# Editing an antibody Fv against ribonuclease VapC

The target is ribonuclease VapC from Chloroflexota: MTTYMVDTHSLLWAFHKPGKLGKEARRAFEEAANGESRLLIPVMVLAELIFTIENKPVQADLEKILFAIQNSPNIDFVDFDYETALQLRNLTAIPEMHDRIIVAAAIEHEATLITFDKTIRESGLVDVVW

The starting Fv, with its heavy (H:) and light (L:) chains each numbered sequentially: VH: QVQLQESGPGLVKPSQTLSLTCTVSAYSIFPVLLYNWIRQHPGKGLEWIGYIDYLGDTYYNPSLKSRVTISRDTSKNQFSLKLSSVTAADTAVYYCARRLVGEGFRSWGQGTTLTVSS VL: DIQMTQSPSSLSASVGDRVTITCRASQNINNKLAWYQQKPGKVPKPLIYSASSLESGVPSRFSGSGSGTDFTLTISSLQPEDVATYFCHQYYSLPFTFGAGTKLELK

Co-folded model of the target and the binder:
Amino acid sequence: MTTYMVDTHSLLWAFHKPGKLGKEARRAFEEAANGESRLLIPVMVLAELIFTIENKPVQADLEKILFAIQNSPNIDFVDFDYETALQLRNLTAIPEMHDRIIVAAAIEHEATLITFDKTIRESGLVDVVW
Amino acid sequence: QVQLQESGPGLVKPSQTLSLTCTVSAYSIFPVLLYNWIRQHPGKGLEWIGYIDYLGDTYYNPSLKSRVTISRDTSKNQFSLKLSSVTAADTAVYYCARRLVGEGFRSWGQGTTLTVSS
Amino acid sequence: DIQMTQSPSSLSASVGDRVTITCRASQNINNKLAWYQQKPGKVPKPLIYSASSLESGVPSRFSGSGSGTDFTLTISSLQPEDVATYFCHQYYSLPFTFGAGTKLELK
């Protein structure tokens, strides 16, 4: 069973602009919806999502998004802990801090990351789909 | 594999309201998956009726918009079609189908035949 | 509304023949076209999406081509189980529309 992980843009777009998702990203969300894969959300991604919805004119309803996630047994949150933070030192190919945290979480959980981020894809540090 | 199954009456009288329900084995939380009603008239092609997403947003074929309502009950993994003021022209096989945004209808129910007859 | 015109409306072919079915959109739909196979008494089965991408589990003898307004479904070597009606479908803009179908029969 495949384990996917989202970044902030892929999760936001899955809820309010699904046409912006790439083909493989849409298929990954379809797999998760079928219960055929596990979807992981880093807690930092949730925090960024909350701030994005509160601070920008996006057409998304945070309460509906959280309710929907809560009712999905194959969707889980993953914490950012001390051990993950120490791994950031090994990921210098990813200069941006929140991207590095997401990549570290994906490595730890052996997850395929749903992202279009060019730096992450070109790093080769994790499998990606878009 | 997602499974979709239509249920409803086989026969409806003219001027009445058709009501159909589709039960889905795993109703998606993501708007990237769209839940549609499509019908196929006897010996003819397919007509898209409309869709509803998990968040409750709906879109209808303009040719039917004045008569159609699509709704959902997420606690039962169901979405429903109501078509008012039916005539013989509404006789068709009615399908529910799930579409992936950017792609076509990837999963279909078995279909249910509805006949409008006096 | 985008009108989808399929041709031919019906055709007969022999096992092993190359079969070509066309679909024309009344306006540019980029590659937002799907093909479905429907056998008598059965539900439509997806074959092709994005004009040329083969759905999982569909035999490689099926292929799609085209972009813009003119699209083609090809069966490279017809098999007896390919007897069906084939529909094209545009998902470029609402309302979504379908071709009238091409009925394929075995000689």
């Amino acid at each position: 069973m495949t384990t996917y992980m989202v970044d902030t843009h892929s999760l936001l777009w899955a809820f309010h602009k699904p046409g912006k998702l790439g083909k493989e990203a849409r298929r990954a969300f379809e797999e998760a919806a079928n219960g055929e894969s596990r979807l992981l959300i880093p807690v930092m991604v949730l925090a960024e999502l909350i701030f994005t919805i509160e601070n920008k004119p996006v057409q998304a309803d945070l309460e509906k998004i959280l309710f929907a996630i809560q009712n999905s047994p194959n969707i889980d949150f993953v914490d950012f802990d001390y051990e993950t933070a120490l791994q950031l030192r090994n990921l210098t190919a990813i200069p941006e801090m929140h991207d590095r945290i997401i990549v570290a979480a994906a490595i730890e959980h052996e997850a395929t990351l749903i992202t279009f981020d060019k730096t992450i894809r070109e790093s080769g540090l994790v499998d990606v789909v878009w | 594999q997602v499974q979709l199954q239509e249920s409803g009456p086989g026969l409806v009288k003219p001027s009445q309201t058709l009501s159909l329900t589709c039960t889905v084995s795993a109703y998606s939380i993501f708007p990237v998956l769209l839940y549609n009603w499509i019908r196929q008239h006897p010996g003819k092609g397919l007509e898209w009726i409309g869709y509803i997403d998990y968040l409750g947003d709906t879109y209808y074929n303009p040719s039917l918009k004045s008569r159609v309502t699509i709704s959902r009950d997420t606690s039962k993994n169901q979405f429903s079609l109501k078509l008012s003021s039916v005539t013989a022209a509404d006789t068709a096989v009615y399908y529910c189908a799930r579409r992936l945004v950017g792609e076509g209808f990837r999963s279909w129910g078995q279909g249910t035949t509805l006949t409008v007859s006096s | 509304d985008i009108q989808m015109t399929q041709s031919p409306s019906s055709l007969s072919a022999s096992v092993g023949d190359r079969v070509t079915i066309t679909c024309r959109a009344s306006q540019n739909i980029n590659n937002k076209l799907a093909w479905y196979q429907q056998k008598p008494g059965k539900v439509p089965k997806p074959l092709i999406y994005s004009a040329s991408s083969l759905e999982s589990g569909v035999p490689s003898r099926f292929s799609g081509s085209g972009s813009g307004t003119d699209f083609t479904l090809t069966i490279s070597s017809l098999q007896p189980e390919d007897v069906a009606t084939y529909f094209c479908h545009q998902y470029y803009s609402l309302p979504f529309t379908f071709g009238a179908g091409t009925k394929l029969e075995l000689k």

Nothing here has been measured in a lab; every structure and every effect on binding is a model's prediction.

## Step 1: H:E103->G

Computationally, the binder carrying H:E103->G binds far less well than its parent, the starting design. This CDR-H3 glutamate lies against target R27 and forms a salt bridge with it. Glycine has neither the charge nor the reach, and the variant cannot be placed reliably on the target. Losing the charge pair is the likely cause, and the glutamate stays.

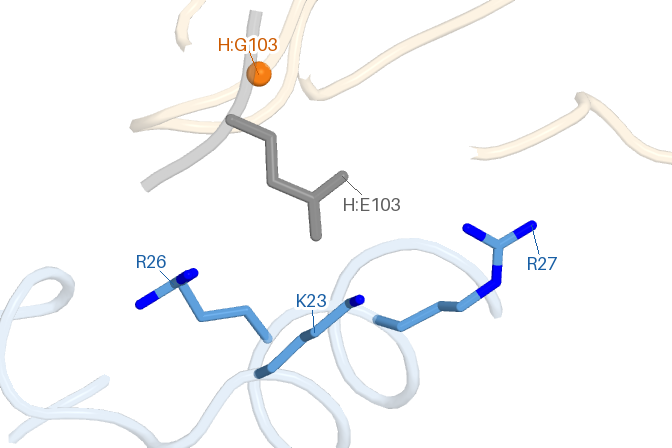
H:E103->G beside target K23, R26 and R27, with the old side chain in gray, the new residue in orange and target residues in blue. In every panel, a dashed line is a polar contact in that particular model; a bond that most other predictions lack is treated as absent in the text.

## Step 2: H:G102->Y

Set against the parent, H:G102->Y comes out far worse in predicted binding. The glycine, also in CDR-H3, only grazes target R26. The tyrosine version has no dependable binding geometry to inspect, but a bulky ring may be hard to fit beside that arginine. The edit is dropped.

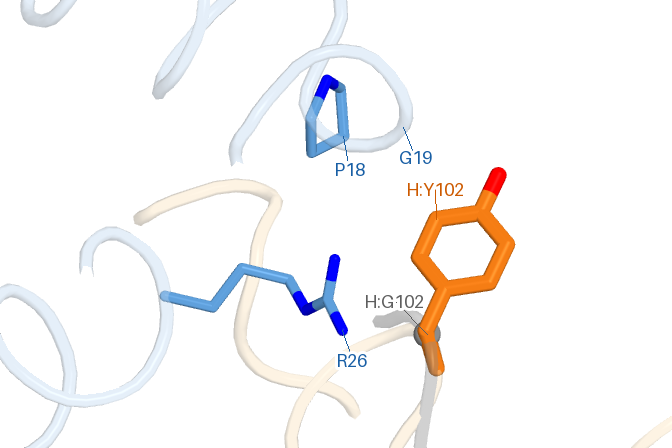
H:G102->Y with target P18, G19 and R26.

## Step 3: H:L55->V/H:L100->K

Put simply, H:L55->V/H:L100->K is predicted to make this binder stick much less tightly. In the parent, H:L55 in CDR-H2 makes a backbone hydrogen bond to target K64, while H:L100 in CDR-H3 rests against target R26, R27 and E30.

The variant's placement is uncertain. Branched valine could disturb the backbone, or lysine could be a poor substitute for leucine's nonpolar surface. The two effects cannot be separated here, and neither edit is kept.

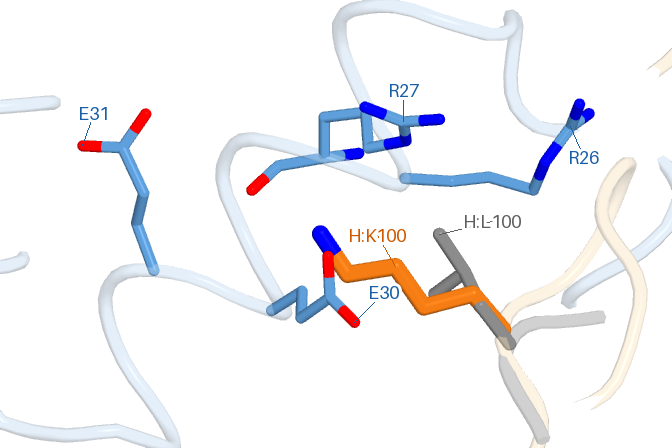
H:L100->K, laid onto the parent's pose, with target R26, R27, E30 and E31.

## Step 4: H:L100->R

The H:L100->R variant is expected to bind far less avidly than the parent. Arginine could in principle pair with target E30, but no convincing complex emerges. Although target R26, R27 and E30 have charged tips, their stems are hydrocarbon, and a compact nonpolar side chain probably suits those stems best. Leucine stays.

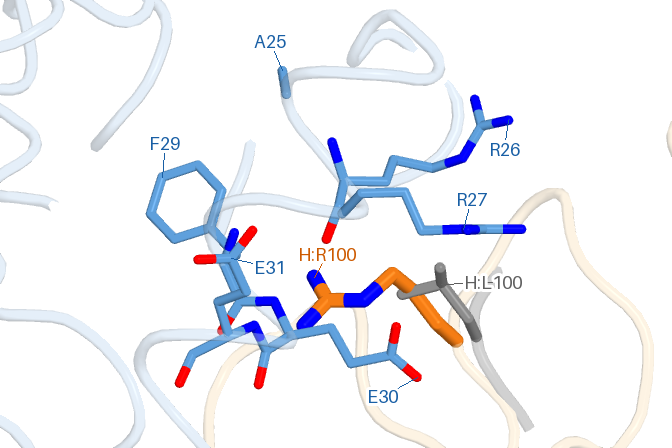
H:L100->R, laid onto the parent's pose, among target residues including R26, R27 and E30.

## Step 5: H:F30->Y/H:V32->T

H:F30->Y/H:V32->T raises a flag for a predicted loss of affinity. Both positions are in CDR-H1. H:F30 nestles among target A14, F15, F29, L39 and I75, and H:V32 touches target P18 and R26.

Each edit introduces a hydroxyl, which is costly to bury without a hydrogen bond partner. That may explain the loss, though the variant's pose is unresolved and neither edit is tested alone. The parent stands.

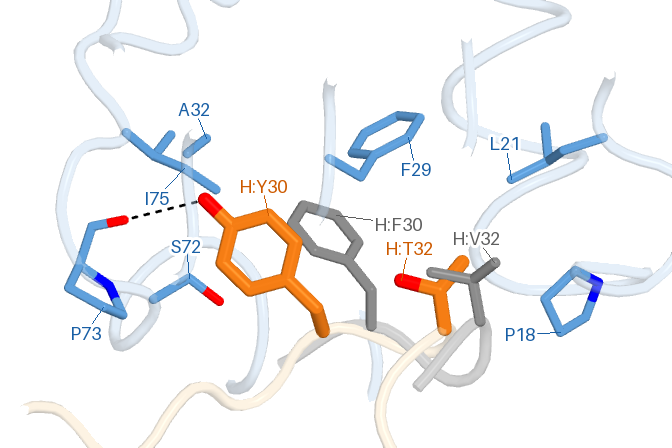
H:F30->Y/H:V32->T with target residues including P18, L21, F29 and I75.

## Step 6: H:L33->V

Computed against the parent, H:L33->V is strongly negative for binding. This CDR-H1 leucine leans on target E30, and with valine the binder finds no trustworthy placement. Valine is still nonpolar, but it is shorter and branches next to the backbone, so it may fall short of the target or shift the loop. The edit is discarded.

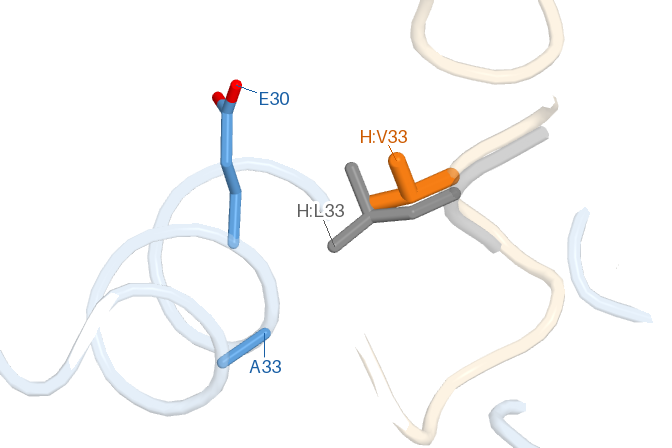
H:L33->V near target E30 and A33.

## Step 7: H:L100->P

In the calculations, the binder with H:L100->P compares very unfavorably with the parent. Leucine's contacts with target R26, R27 and E30 give way to an ill-defined complex. Proline probably cannot cover the same surface, and its ring may also constrain CDR-H3. Leucine is retained.

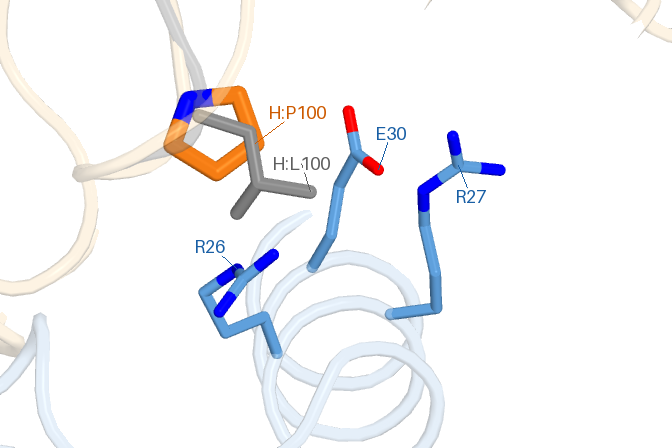
H:L100->P with target R26, R27 and E30.

## Step 8: H:S28->G

For H:S28->G versus the parent, the prediction reads far better. Serine at this CDR-H1 position just brushes target A33, and so does glycine, so these contacts don't explain the gain. One possibility is that glycine's backbone freedom helps neighboring H:I29 and H:F30 settle against the target. This variant becomes the parent.

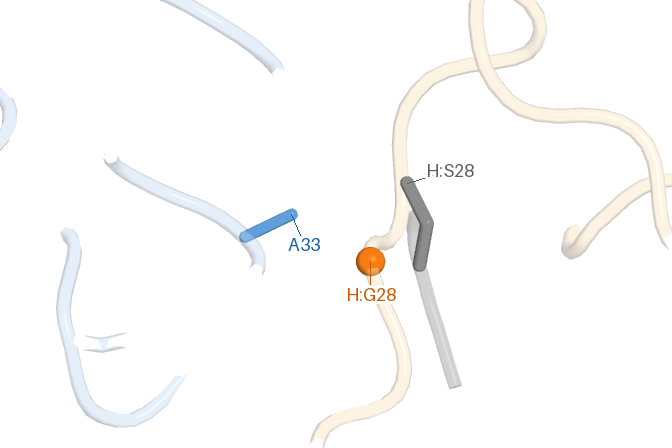
H:S28->G beside target A33.

## Step 9: H:R98->H

In plain terms, H:R98->H greatly loosens the binder's modelled grip. From the base of CDR-H3, the arginine forms a salt bridge with target E30 and a hydrogen bond with target N34. Histidine is shorter and mostly neutral, so it probably cannot replace these links. The variant has no reliable pose and is set aside.

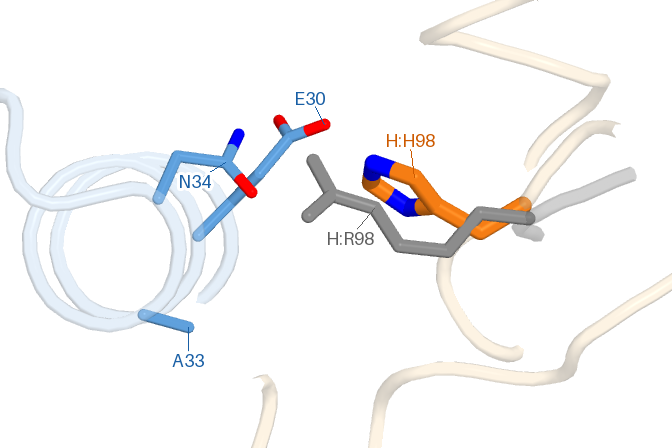
H:R98->H with target E30, A33 and N34.

## Step 10: H:Y59->N/L:Y49->F

The H:Y59->N/L:Y49->F variant is predicted to bind more avidly than the parent. H:Y59 in CDR-H2 makes no consistent contact with the target, and neither does the asparagine. Framework residue L:Y49 lies against target K23 and R27 and hydrogen bonds to them. Phenylalanine keeps the packing and gives up the hydrogen bonds.

The hydroxyl therefore seems dispensable, but the contacts offer no clear reason for a gain, and either edit could be responsible. Both are carried forward.

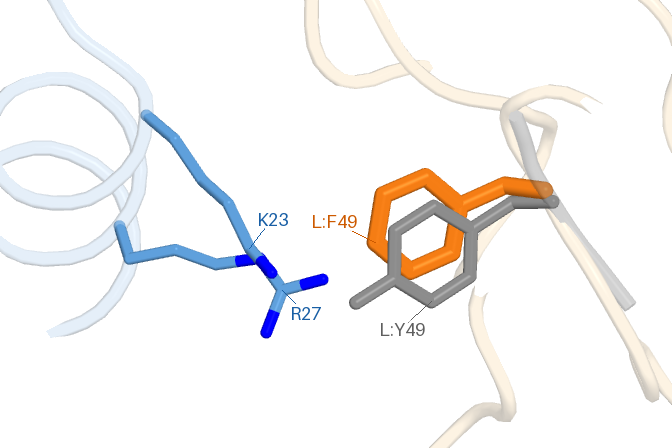
L:Y49->F with target K23 and R27.

## Step 11: H:G102->D

H:G102->D registers as a predicted gain in affinity. Where glycine hardly reached target R26, aspartate presses against it and forms a salt bridge. Neighboring H:E103 also gains contact with that arginine.

Compare tyrosine in step 2: this position can evidently take a side chain, and a small acidic one appears to complement the target's positive charge where a large ring does not. The edit joins the parent.

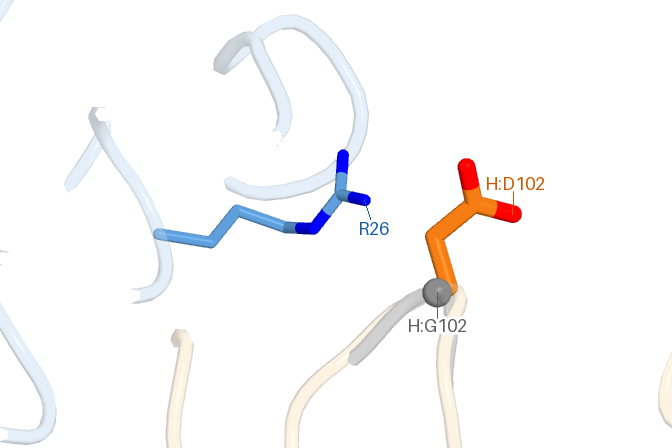
H:G102->D beside target R26.

## Step 12: H:I29->L

The computed outcome for H:I29->L is sharply negative for binding. In the parent, this CDR-H1 isoleucine fits against target F15, A68, I69, S72 and I75. Leucine instead meets only target F67 and A68.

The neighbors shift as well. H:F30 loses target L11 and A14 while gaining A33, H:V32 loses target L21, and H:P31 picks up target A14 and P18. Moving a single branch seems enough to unsettle the loop's fit, so isoleucine stays.

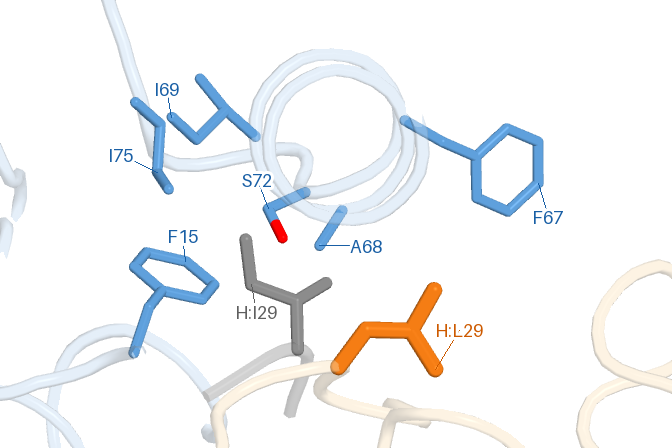
H:I29->L with target F15, F67, A68, I69, S72 and I75.

## Step 13: H:P31->W

As modelled, the binder carrying H:P31->W binds much more weakly than the parent. Proline and tryptophan both touch target F15, but H:I29 now loses target F15, I69 and S72. New contacts from H:F30 to target A33 and from H:Y54 to target F15 apparently do not compensate. The large ring may displace the isoleucine, or CDR-H1 may need proline's rigidity. The edit is not kept.

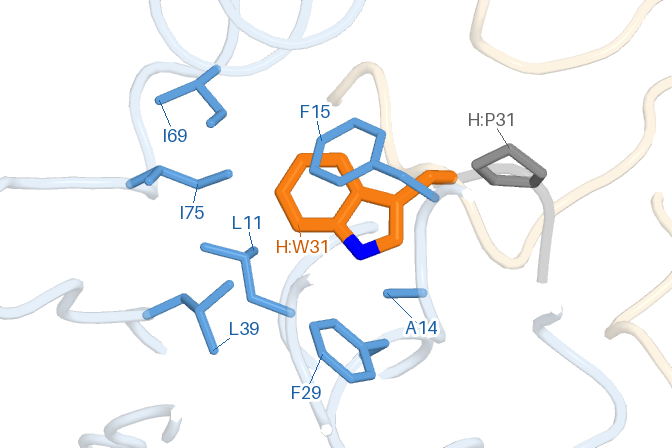
H:P31->W among target residues including L11, A14, F15 and I69.

## Step 14: H:R106->K

Compared with the parent, H:R106->K comes back worse for predicted binding. This CDR-H3 arginine lies along target R27 and E30 and forms a salt bridge with E30. Lysine loses those contacts while remaining near the like charge of target R27. It seems to keep the electrostatic cost without the benefit, and arginine stays.

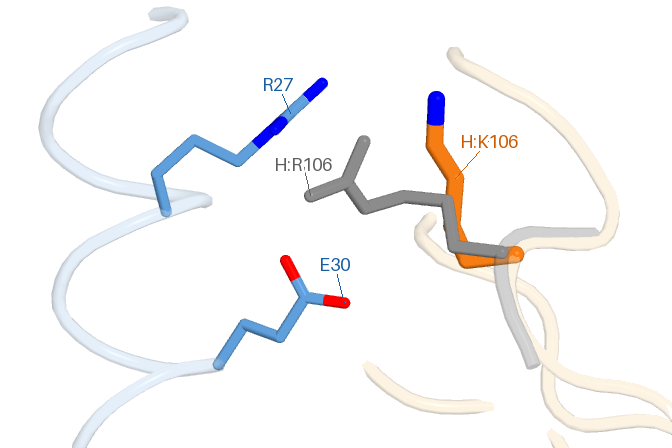
H:R106->K with target R27 and E30.

## Step 15: H:L100->D

Simply put, H:L100->D is expected to make the binder hold on far less tightly. The parent's leucine touches target R26 and E30, whereas the aspartate variant has no well-defined bound position. Repulsion from target E30 may contribute, but arginine and proline also fare badly here, so losing leucine's nonpolar shape is the more general explanation. The parent is unchanged.

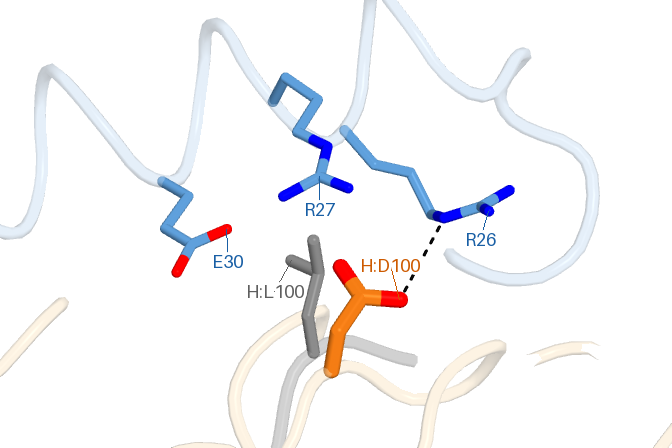
H:L100->D with target R26, R27 and E30.

## The final design

The best design carries H:S28->G/H:Y59->N/H:G102->D/L:Y49->F. It is predicted to bind far better than the start, with a confidently modelled interface.

Its sequence: VH: QVQLQESGPGLVKPSQTLSLTCTVSAYGIFPVLLYNWIRQHPGKGLEWIGYIDYLGDTNYNPSLKSRVTISRDTSKNQFSLKLSSVTAADTAVYYCARRLVDEGFRSWGQGTTLTVSS VL: DIQMTQSPSSLSASVGDRVTITCRASQNINNKLAWYQQKPGKVPKPLIFSASSLESGVPSRFSGSGSGTDFTLTISSLQPEDVATYFCHQYYSLPFTFGAGTKLELK

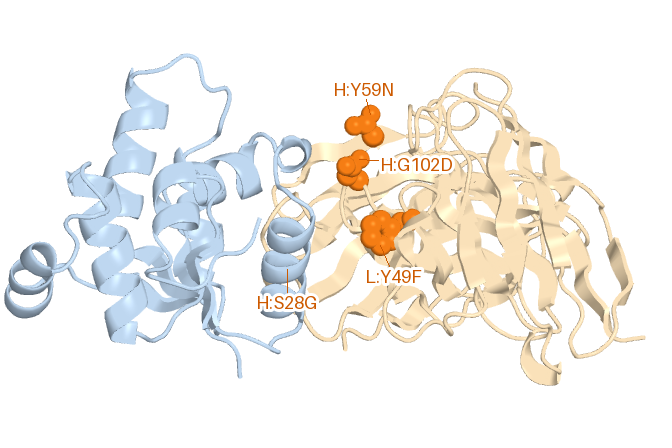
The final complex, with the target in pale blue, the binder in pale orange and side chains that differ from the start as orange spheres.

## What this target wants from a binder

The predictions favor a closely fitted nonpolar CDR-H1 against the target patch around F15, F29, I69 and I75. That means keeping H:I29, H:P31 and H:L33, along with H:F30 and H:V32, which are tested only as a pair. Avoid extra bulk or hydroxyls here, and be wary even of swaps among isoleucine, leucine and valine. Glycine is strongly favored at H:28, perhaps for its flexibility.

Along the target's charged helix, the predictions favor acidic H:D102 and H:E103 facing target R26 and R27, and the arginines H:R98 and H:R106 facing target E30. Histidine at H:98 and lysine at H:106 both fall short. At L:49, a ring without a hydroxyl appears sufficient against target K23 and R27, at least alongside H:N59.

A charged surface does not call for charge everywhere, however. In the middle of these salt bridges, the predictions favor leucine at H:100 over every charged residue tried, and over proline.